# Mutations in a minibinder against a Bacteroidota Xre-like antitoxin domain protein

The target is an antitoxin Xre-like helix-turn-helix domain-containing protein from Bacteroidota.

Target sequence: MFILIGSKLKKFISNFEKIRIFRNSISFVMKTVAQPGSNLKSKFNHIDMDSNFSIVLSARKGLHTKVFYDFAEAIKMPERRLAAIMNVSARTISNYKEAQKTLEPLYGEHLLKLISLFEKGEELFGTIDEFNYWLQKPFWNSTEKPSDWLTTGGGVDFLSEELNKMAEGYPG

Starting minibinder sequence: SEKELSELVKKVQELNALVKAGGSYEDQYKATKEAIKLAEWLVENTDPNDPEERGSWQFYQLALIRLQRVAKVLKEKMQ

Folding the sequences together gives this model.
């Protein structure tokens, strides 16, 4: 298996070790000097969203509509834009607030996936502003950008996996 | 390339050592700016449209963004 590809395996192991060293070194520097934000995580720590299973259960219980407004404010996103991303009108969200209703599970699930994604982005990029900047940068083909993928649960899942890959640092 | 990655790793290790030793913010800033130059080169010389290089490109892009954040904070601390 990996023994049969001696020089290629040694090169792969060497690069893997360099990536690991880099990741550990930059993480220490970030933590000590720039202290990556955890503001979103502390703000929403009362909601269990550690897994897709937890997100589904939290959404089924009925997510308080206040969470929508708190999140929009925390990520510096206009409420109308967040509503558009969630495929719901700003009036519908306002009506939920006025009626003191919880969000329908479909909207709640999408919102929780977005919150989880932005928590990861804040941690990886240092601040919400840096993550928002990355969301607007074109992907590899220059016609799509990460923010284009926010409008569906599957798209958010795709971005979350892309961030995991970036954080793990496996080139190639 | 592999050489440039090795140089970036070395520069970030040097920065890490300066931070651990409590080196001046000015020295930390200079070391960070040197690492930024290497990360910028790596981003510019990695092809995100090549599936074999895309992962590397994303890794270098994140490295650059993090180093730029460190430099910004250090510059603020030197005021």
């Amino acid at each position: 298996m990996f023994i049969l590809i001696g020089s290629k395996l040694k090169k792969f192991i060497s690069n893997f070790e360099k990536i690991r060293i880099f990741r550990n070194s930059i993480s220490f520097v970030m933590k000590t000097v720039a202290q990556p934000g955890s503001n979103l995580k502390s703000k929403f720590n009362h909601i269990d969203m550690d897994s897709n299973f937890s997100i589904v259960l939290s959404a089924r219980k009925g997510l308080h509509t206040k969470v929508f407004y708190d999140f929009a404010e925390a990520i510096k996103m206009p409420e109308r834009r967040l509503a558009a991303i969630m495929n719901v009108s700003a009036r519908t969200i306002s009506n939920y607030k006025e009626a003191q209703k919880t969000l329908e599970p479909l909207y709640g699930e999408h919102l929780l996936k977005l919150i989880s994604l932005f928590e990861k982005g804040e941690e990886l990029f240092g601040t919400i502003d840096e993550f928002n900047y990355w969301l607007q940068k074109p992907f590899w083909n220059s016609t799509e950008k990460p923010s284009d993928w926010l409008t569906t649960g599957g798209g958010v899942d795709f971005l979350s996996e892309e961030l995991n890959k970036m954080a793990e640092g496996y080139p190639g | 390339s592999e050489k440039e990655l090795s140089e970036l790793v070395k520069k970030v290790q040097e920065l890490n050592a300066l931070v651990k030793a409590g080196g001046s913010y000015e020295d930390q800033y200079k070391a960070t700016k040197e690492a930024i130059k290497l990360a910028e080169w790596l981003v510019e010389n990695t092809d995100p449209n090549d599936p074999e290089e895309r992962g590397s490109w994303q890794f270098y892009q994140l490295a650059l963004i993090r180093l730029q954040r460190v430099a910004k904070v250090l510059k603020e601390k030197m005021q």

All structures here are computed, and every binding outcome is a prediction drawn from a modelled interface rather than a measurement.

## 1. Mutant L5F

What L5F produces is weaker predicted binding than the starting design. In the binder's first helix, Leu5 rests against the target's Lys18, and the larger phenylalanine also reaches Ile13 and Ile21. The binder shifts, however, and its Ser6 loses a hydrogen bond to Lys18 while its Leu8 leaves the target's Phe22. This displacement may cost more than the ring adds. The starting design remains the current lead.

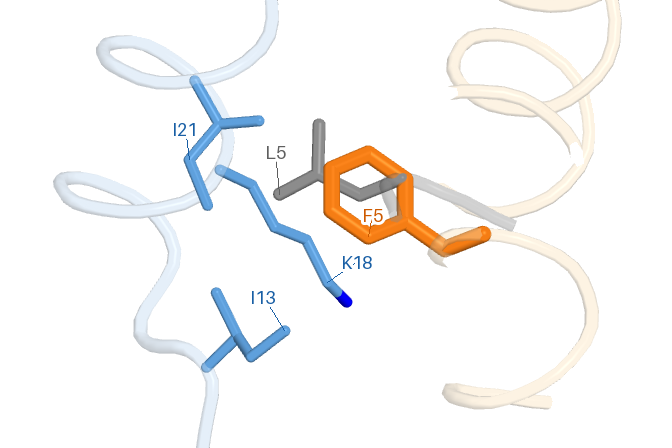
L5F beside target Ile13, Lys18 and Ile21, with the old binder laid onto the new pose, the old side chain gray, the new one orange and target residues blue. Only one of the repeated predictions is pictured each time, with dashes for its possible hydrogen bonds; the text counts only contacts that most of the models share.

## 2. Mutant K20Y, R66Y, R69M

The predicted outcome for K20Y, R66Y and R69M together is a large loss against the current lead, with no reliable placement of the binder. Lys20, in helix 1, had touched the target's Phe28. In helix 3, Arg66 had lain against target Ile26 and Met30 and hydrogen-bonded to the Leu124 backbone, while Arg69 met Thr127. Removing three flexible, positively charged side chains may sacrifice both fit and polar pairing, but their effects cannot be separated.

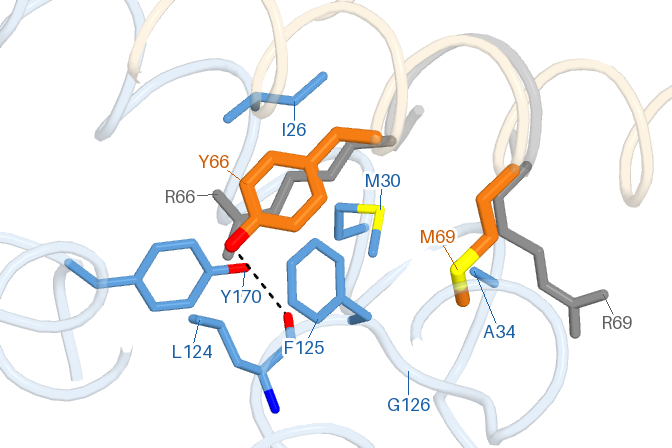
R66Y and R69M with target Ile26, Met30, Ala34, Leu124, Phe125 and Gly126.

## 3. Mutant V12F

Judged against the current lead, V12F confers diminished predicted binding. Valine and phenylalanine at this helix 1 position touch the same target residues, Phe22, Ser25 and Ile26. Despite some new contacts from helix 3, the binder's Asn16 loses its hydrogen bond to the Ser25 backbone, and its Leu67 parts from Ile26. The ring probably crowds a site that valine already fills.

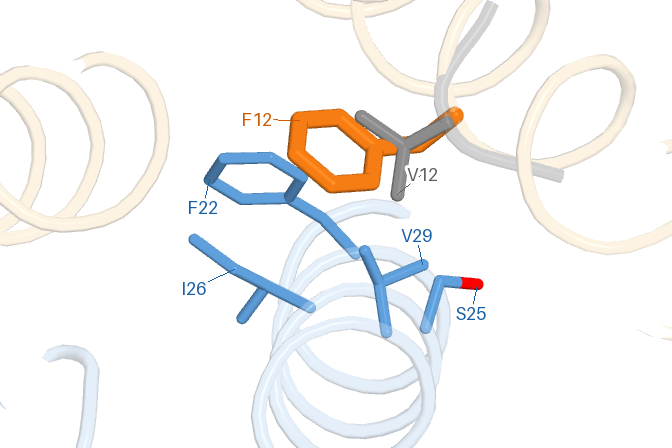
V12F with target Phe22, Ser25, Ile26 and Val29.

## 4. Mutant N16S

With N16S, predicted binding comes out stronger than for the current lead. Asn16, in helix 1, touches the target's Ser25 and Phe28 and hydrogen-bonds to the Ser25 backbone. Serine keeps only the contact with Ser25, while the binder's Ile65 gains one with target Tyr133. A smaller side chain may let the helices settle more comfortably, even at the price of a hydrogen bond. N16S is carried forward.

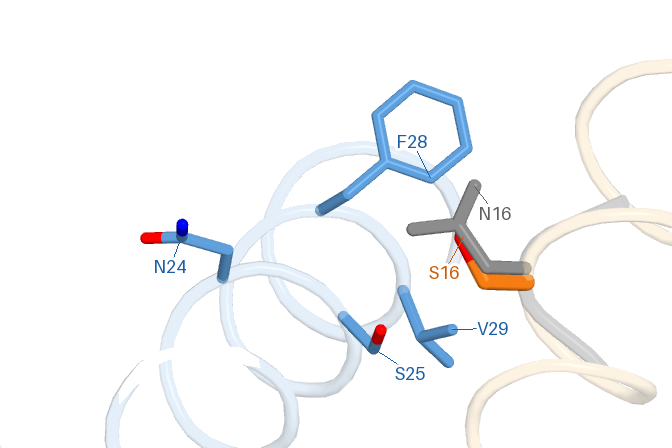
N16S with target Asn24, Ser25, Phe28 and Val29.

## 5. Mutant R69I

R69I produces weaker modelled binding than the current lead. The binder's Arg69 lies against target Thr127 and Glu130, whereas isoleucine meets Phe125 and Glu130. Nearby in helix 3, Ile65 loses the target's Tyr133 and Trp134. A short, branched hydrocarbon seems less suited to this partly polar patch than a long side chain with a charged tip.

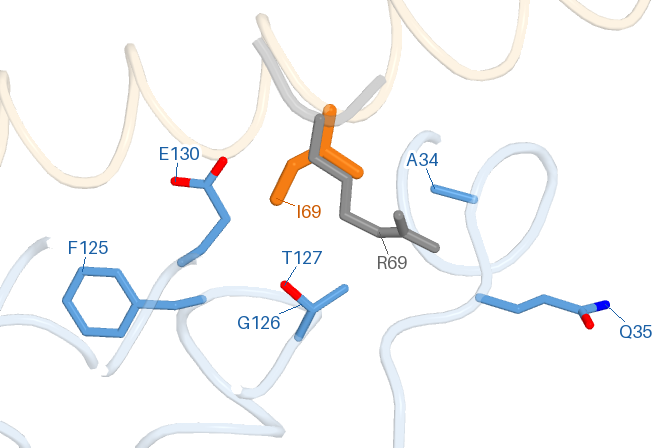
R69I with target Ala34, Gln35, Phe125, Gly126, Thr127 and Glu130.

## 6. Mutant S16P

For S16P, the predicted result is a large loss relative to the current lead. Ser16 had touched the target's Ser25, but the mutant cannot be docked with confidence. Proline lacks the backbone amide hydrogen that a helix needs, so it probably distorts helix 1 within the stretch that faces the target.

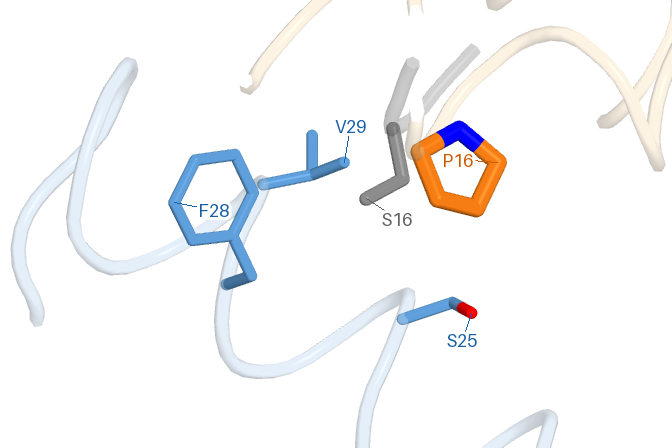
S16P laid onto the earlier design's pose, with target Ser25, Phe28 and Val29.

## 7. Mutant R54K

Compared with the current lead, R54K reduces predicted binding. Lysine, early in helix 3, keeps arginine's contact with the target's Trp140 and adds a salt bridge to Glu162. Farther along the helix, however, Ile65 loses target Tyr133 and Trp134, and Arg69 loses Glu130. The new charge pair apparently fails to repay that loosening.

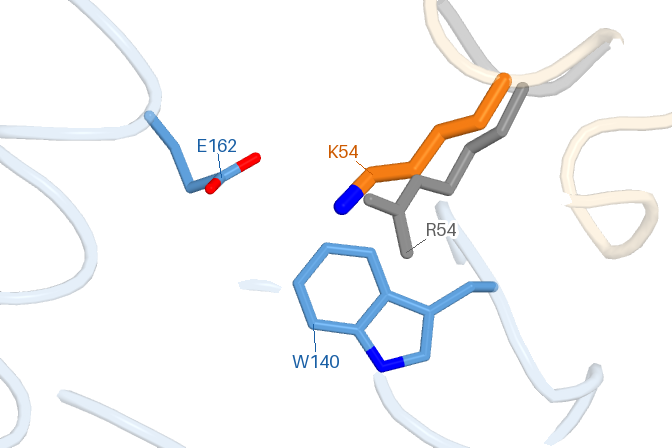
R54K with target Trp140 and Glu162.

## 8. Mutant W57Y

With W57Y, binding is predicted to be stronger than for the current lead. Both rings at this helix 3 position only graze the target's Pro138, so direct contact does not explain the gain. The neighbouring binder residue, Gln58, trades a hydrogen bond to target Glu162 for one to Trp134 and also meets Phe139, which suggests an indirect effect. W57Y joins N16S in the current lead.

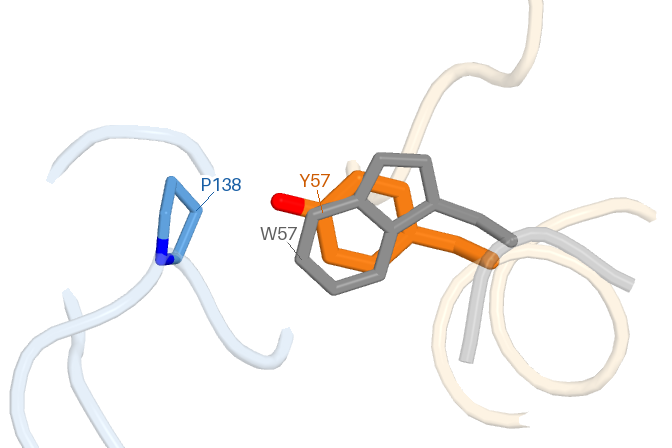
W57Y beside target Pro138.

## 9. Mutant V12Y, S56I, L62M

Together, V12Y, S56I and L62M produce far weaker predicted binding than the current lead and leave the binder's position uncertain. Val12 had met the target's Phe22, Ser25 and Ile26. In helix 3, Ser56 had touched target Pro171, and Leu62 had nestled against Leu124, Phe125 and Met166. Crowding by tyrosine would agree with V12F, although either of the other mutations could contribute.

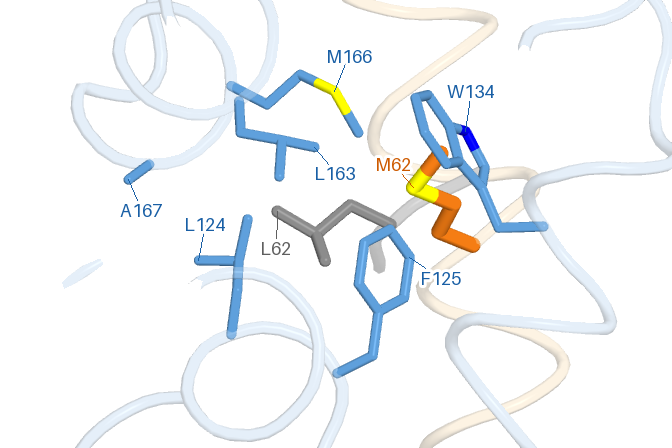
L62M laid onto the earlier design's pose, with target Leu124, Phe125, Trp134, Leu163, Met166 and Ala167.

## 10. Mutant E2I, A63L, V70A

The computed binding outcome for E2I, A63L and V70A is a large loss against the current lead, again without a dependable docking arrangement. E2I removes a helix 1 salt bridge to the target's Lys18. In helix 3, A63L adds bulk beside target Phe22, and V70A shortens a side chain that met Val29, Met30 and Val33. Lost charge pairing, crowding and a cavity are all plausible causes.

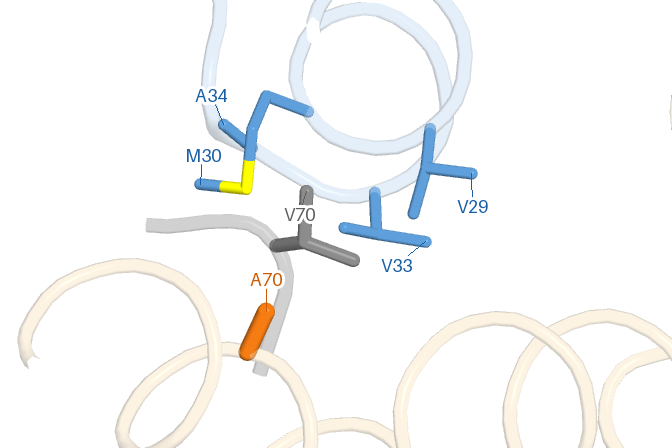
V70A with target Val29, Met30, Val33 and Ala34.

## 11. Mutant P48D

Judged against the current lead, P48D confers greatly diminished predicted binding. Pro48, in the loop before helix 3, only brushes the target's Phe139 and Trp140, while aspartate makes steady contact with Trp140. Yet the binder's Gln58 loses Phe139 and its hydrogen bond to Trp134, and its Val70 loses Met30. Proline may matter chiefly because it stiffens the loop and helps position the helix.

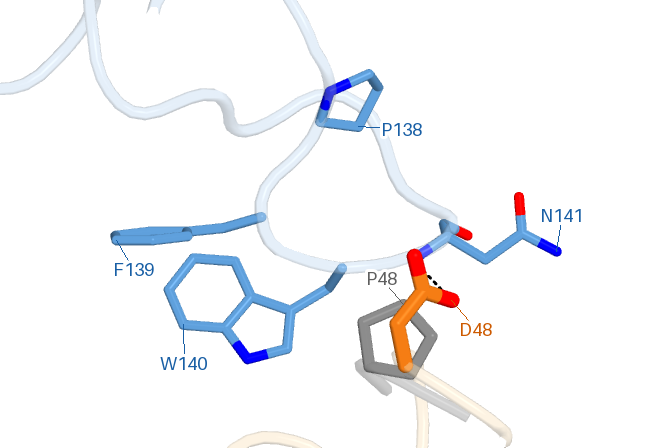
P48D with target Pro138, Phe139, Trp140 and Asn141.

## 12. Mutant L15W

With L15W, modelled binding comes out much weaker than for the current lead. Leu15, in helix 1, touches the target's Val29, and tryptophan extends to Ile26. The binder's Val9 and Ser16 lose target Phe22 and Ser25 respectively, and its Gln58 switches its hydrogen bond from Trp134 back to Glu162. Although binder Arg69 gains contacts, the bulky ring probably wedges helix 1 away.

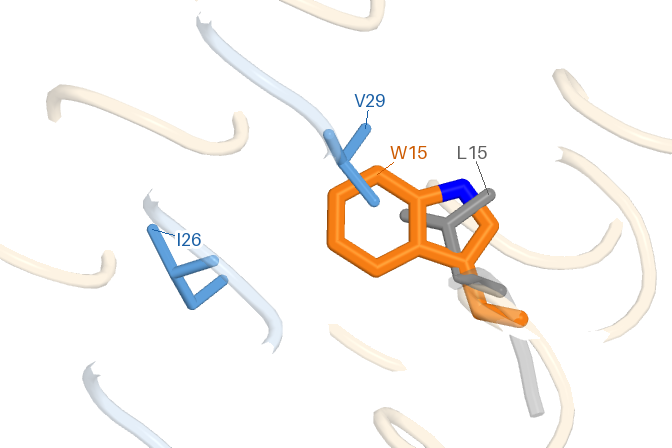
L15W with target Ile26 and Val29.

## 13. Mutant L5F, R54H, Q58H

What L5F, R54H and Q58H produce together is tighter predicted binding than the current lead. Leu5 by now touches the target's Ile19, and phenylalanine covers Lys18, Ile19 and Phe22. In helix 3, His54 keeps the contact with target Trp140, adds Phe139, and hydrogen-bonds to Glu162 and the Phe139 backbone. His58 retains glutamine's contacts with target Trp134, Phe139 and Met166, including the Trp134 hydrogen bond, and adds bonds to the backbone of Pro138 and Phe139. The binder's Arg69 also bonds to the backbone of target Ala34 and Gln35.

Histidine can both donate and accept hydrogen bonds through a flat ring, which plausibly suits this aromatic region with its accessible backbone. No single mutation can be credited, and L5F alone was unfavourable in the starting design. All three are carried forward.

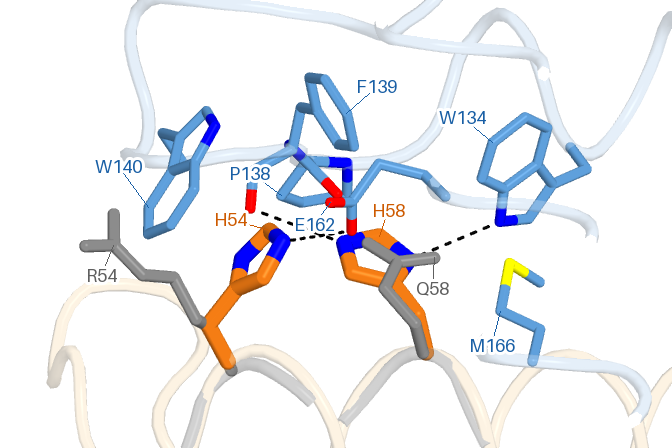
Q58H and R54H with target Trp134, Pro138, Phe139, Trp140, Glu162 and Met166.

## 14. Mutant F5W, F59W, L62I

For F5W, F59W and L62I, the predicted result is a large loss relative to the current lead. Trp5 meets the same target residues as Phe5. In helix 3, Trp59 keeps target Phe22 but exchanges Gly169 for Ile19, Arg23 and Met166, while Ile62 gives up Leu124. The binder's His54 loses its hydrogen bonds to Phe139 and Glu162, and its Asn49 loses one to Asn141. Reshaping the hydrophobic core of the interface may pull these polar groups out of alignment.

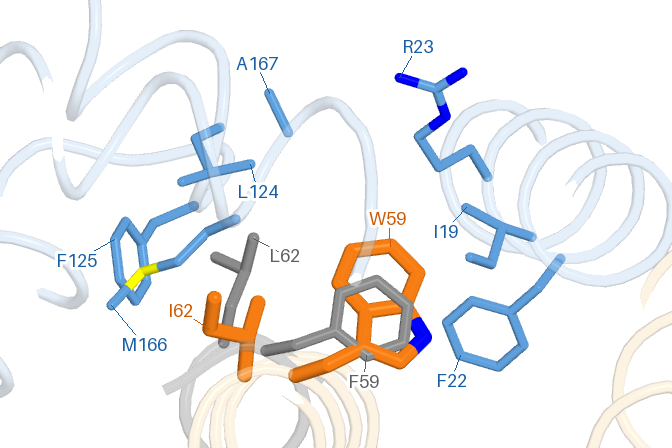
F59W and L62I with target Ile19, Phe22, Arg23, Leu124, Phe125 and Met166.

## 15. Mutant R69L

Against the current lead, R69L sharply reduces predicted binding. Leucine keeps arginine's contacts with the target's Ala34, Gly126, Thr127 and Glu130 and adds Met30, but it cannot hydrogen-bond to the backbone of Ala34 and Gln35. The binder's Asn49 and His54 also lose bonds to the target backbone. As with R69I, hydrocarbon contact appears a poor substitute for arginine's reach and polarity.

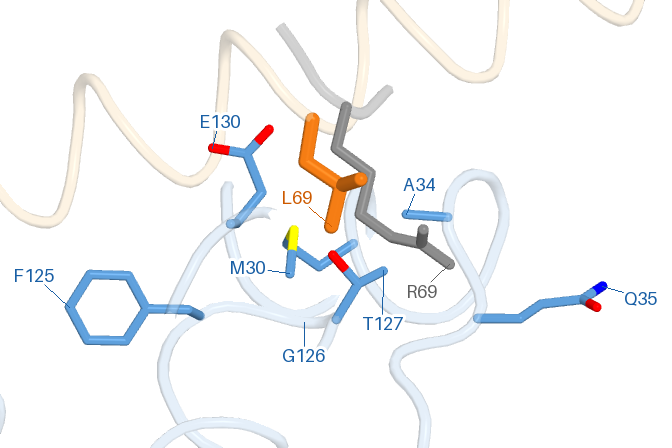
R69L with target Met30, Ala34, Gln35, Gly126, Thr127 and Glu130.

## 16. Mutant L8Q, F59W, L62I

With L8Q, F59W and L62I, predicted binding comes out far weaker than for the current lead. Gln8, in helix 1, still touches the target's Phe22, but sets a polar amide against that ring. Trp59 adds target Arg23 and a hydrogen bond to the Gly169 backbone, while Ile62 loses Met166. The binder's His54 trades its Phe139 bond for one to Trp140, and its His58 no longer bonds to Trp134. F59W and L62I recur from mutant 14, making the pair suspect without isolating either.

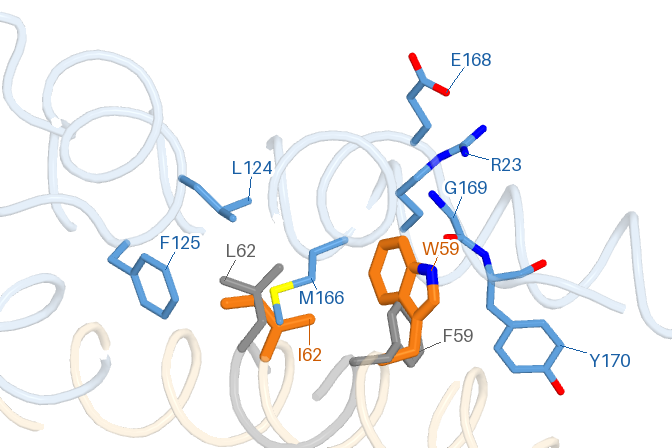
F59W and L62I with target Arg23, Leu124, Phe125, Met166, Gly169 and Tyr170.

## 17. Mutant Y57F

Y57F produces much weaker computed binding than the current lead. Removing the hydroxyl ends a marginal contact with the target's Pro138, and the binder's His54 loses its hold on target Phe139 and Glu162. Tyrosine may help organise this end of helix 3, but its own contacts do not explain so large an effect.

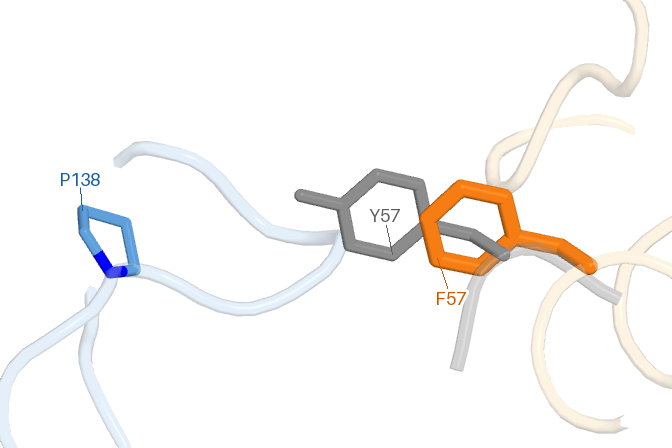
Y57F beside target Pro138.

## 18. Mutant V19A

The predicted outcome for V19A is a large loss against the current lead. Val19, late in helix 1, spans the target's Phe28, Thr32 and Val33, whereas alanine reaches only Phe28. The distant binder residue His54 also loses Phe139 and Glu162. Valine's extra methyl groups probably fill this patch and help steady the whole binder.

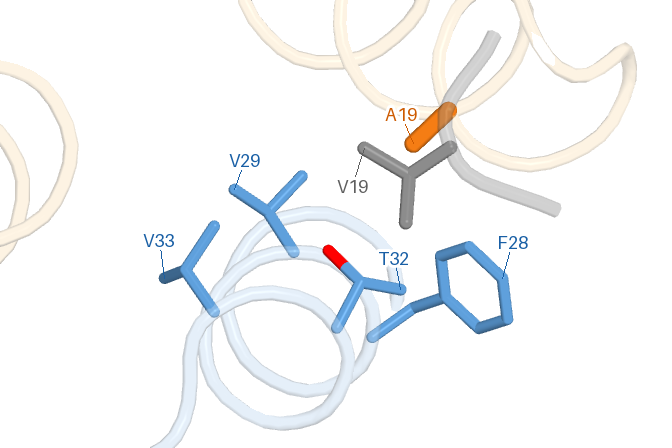
V19A with target Phe28, Val29, Thr32 and Val33.

## The resulting design

The best design overall is mutant 13, which carries L5F, N16S, R54H, W57Y and Q58H. It is predicted to bind far better than the starting design, through a confidently modelled interface.

Final sequence: SEKEFSELVKKVQELSALVKAGGSYEDQYKATKEAIKLAEWLVENTDPNDPEEHGSYHFYQLALIRLQRVAKVLKEKMQ

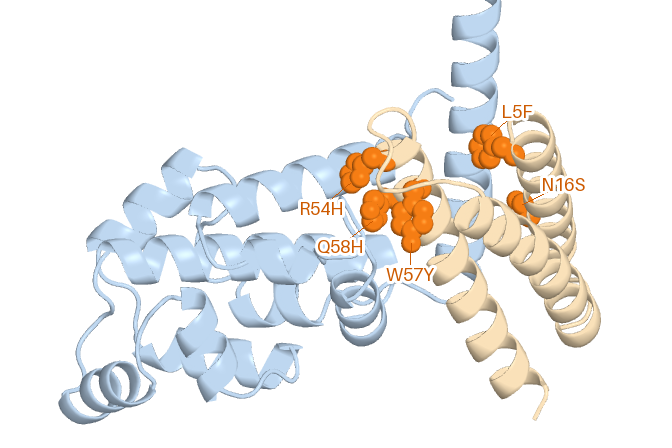
The whole final complex, with the target pale blue, the binder pale orange and side chains that differ from the start as orange spheres.

## What the target asks of a binder

The predictions favour closely fitted hydrophobic side chains along the target helix running from Lys18 to Val33. From binder helix 1, these are Val12, Leu15 and Val19, supported by Phe5, Leu8 and Val9, with a small serine at position 16. From binder helix 3, Phe59, Ala63, Leu67 and Val70 meet the same surface, while Leu62 and Ile65 cover the target's Phe125 and its neighbours. These helix 3 residues were changed only in combination or not at all, so their individual preferences are less certain.

Around this core, the predictions favour side chains that hydrogen-bond to the target backbone: binder Arg66 at Leu124, Arg69 at Ala34 and Gln35, and His54 and His58 at the loop around Phe139. They also favour binder Pro48 and Tyr57, which scarcely touch the target.

They disfavour large rings at binder positions 12 and 15, proline at 16, alanine at 19, lysine at 54, purely hydrophobic residues at 69, and probably F59W paired with L62I. Above all, they favour an added contact only when the rest of the interface stays in place.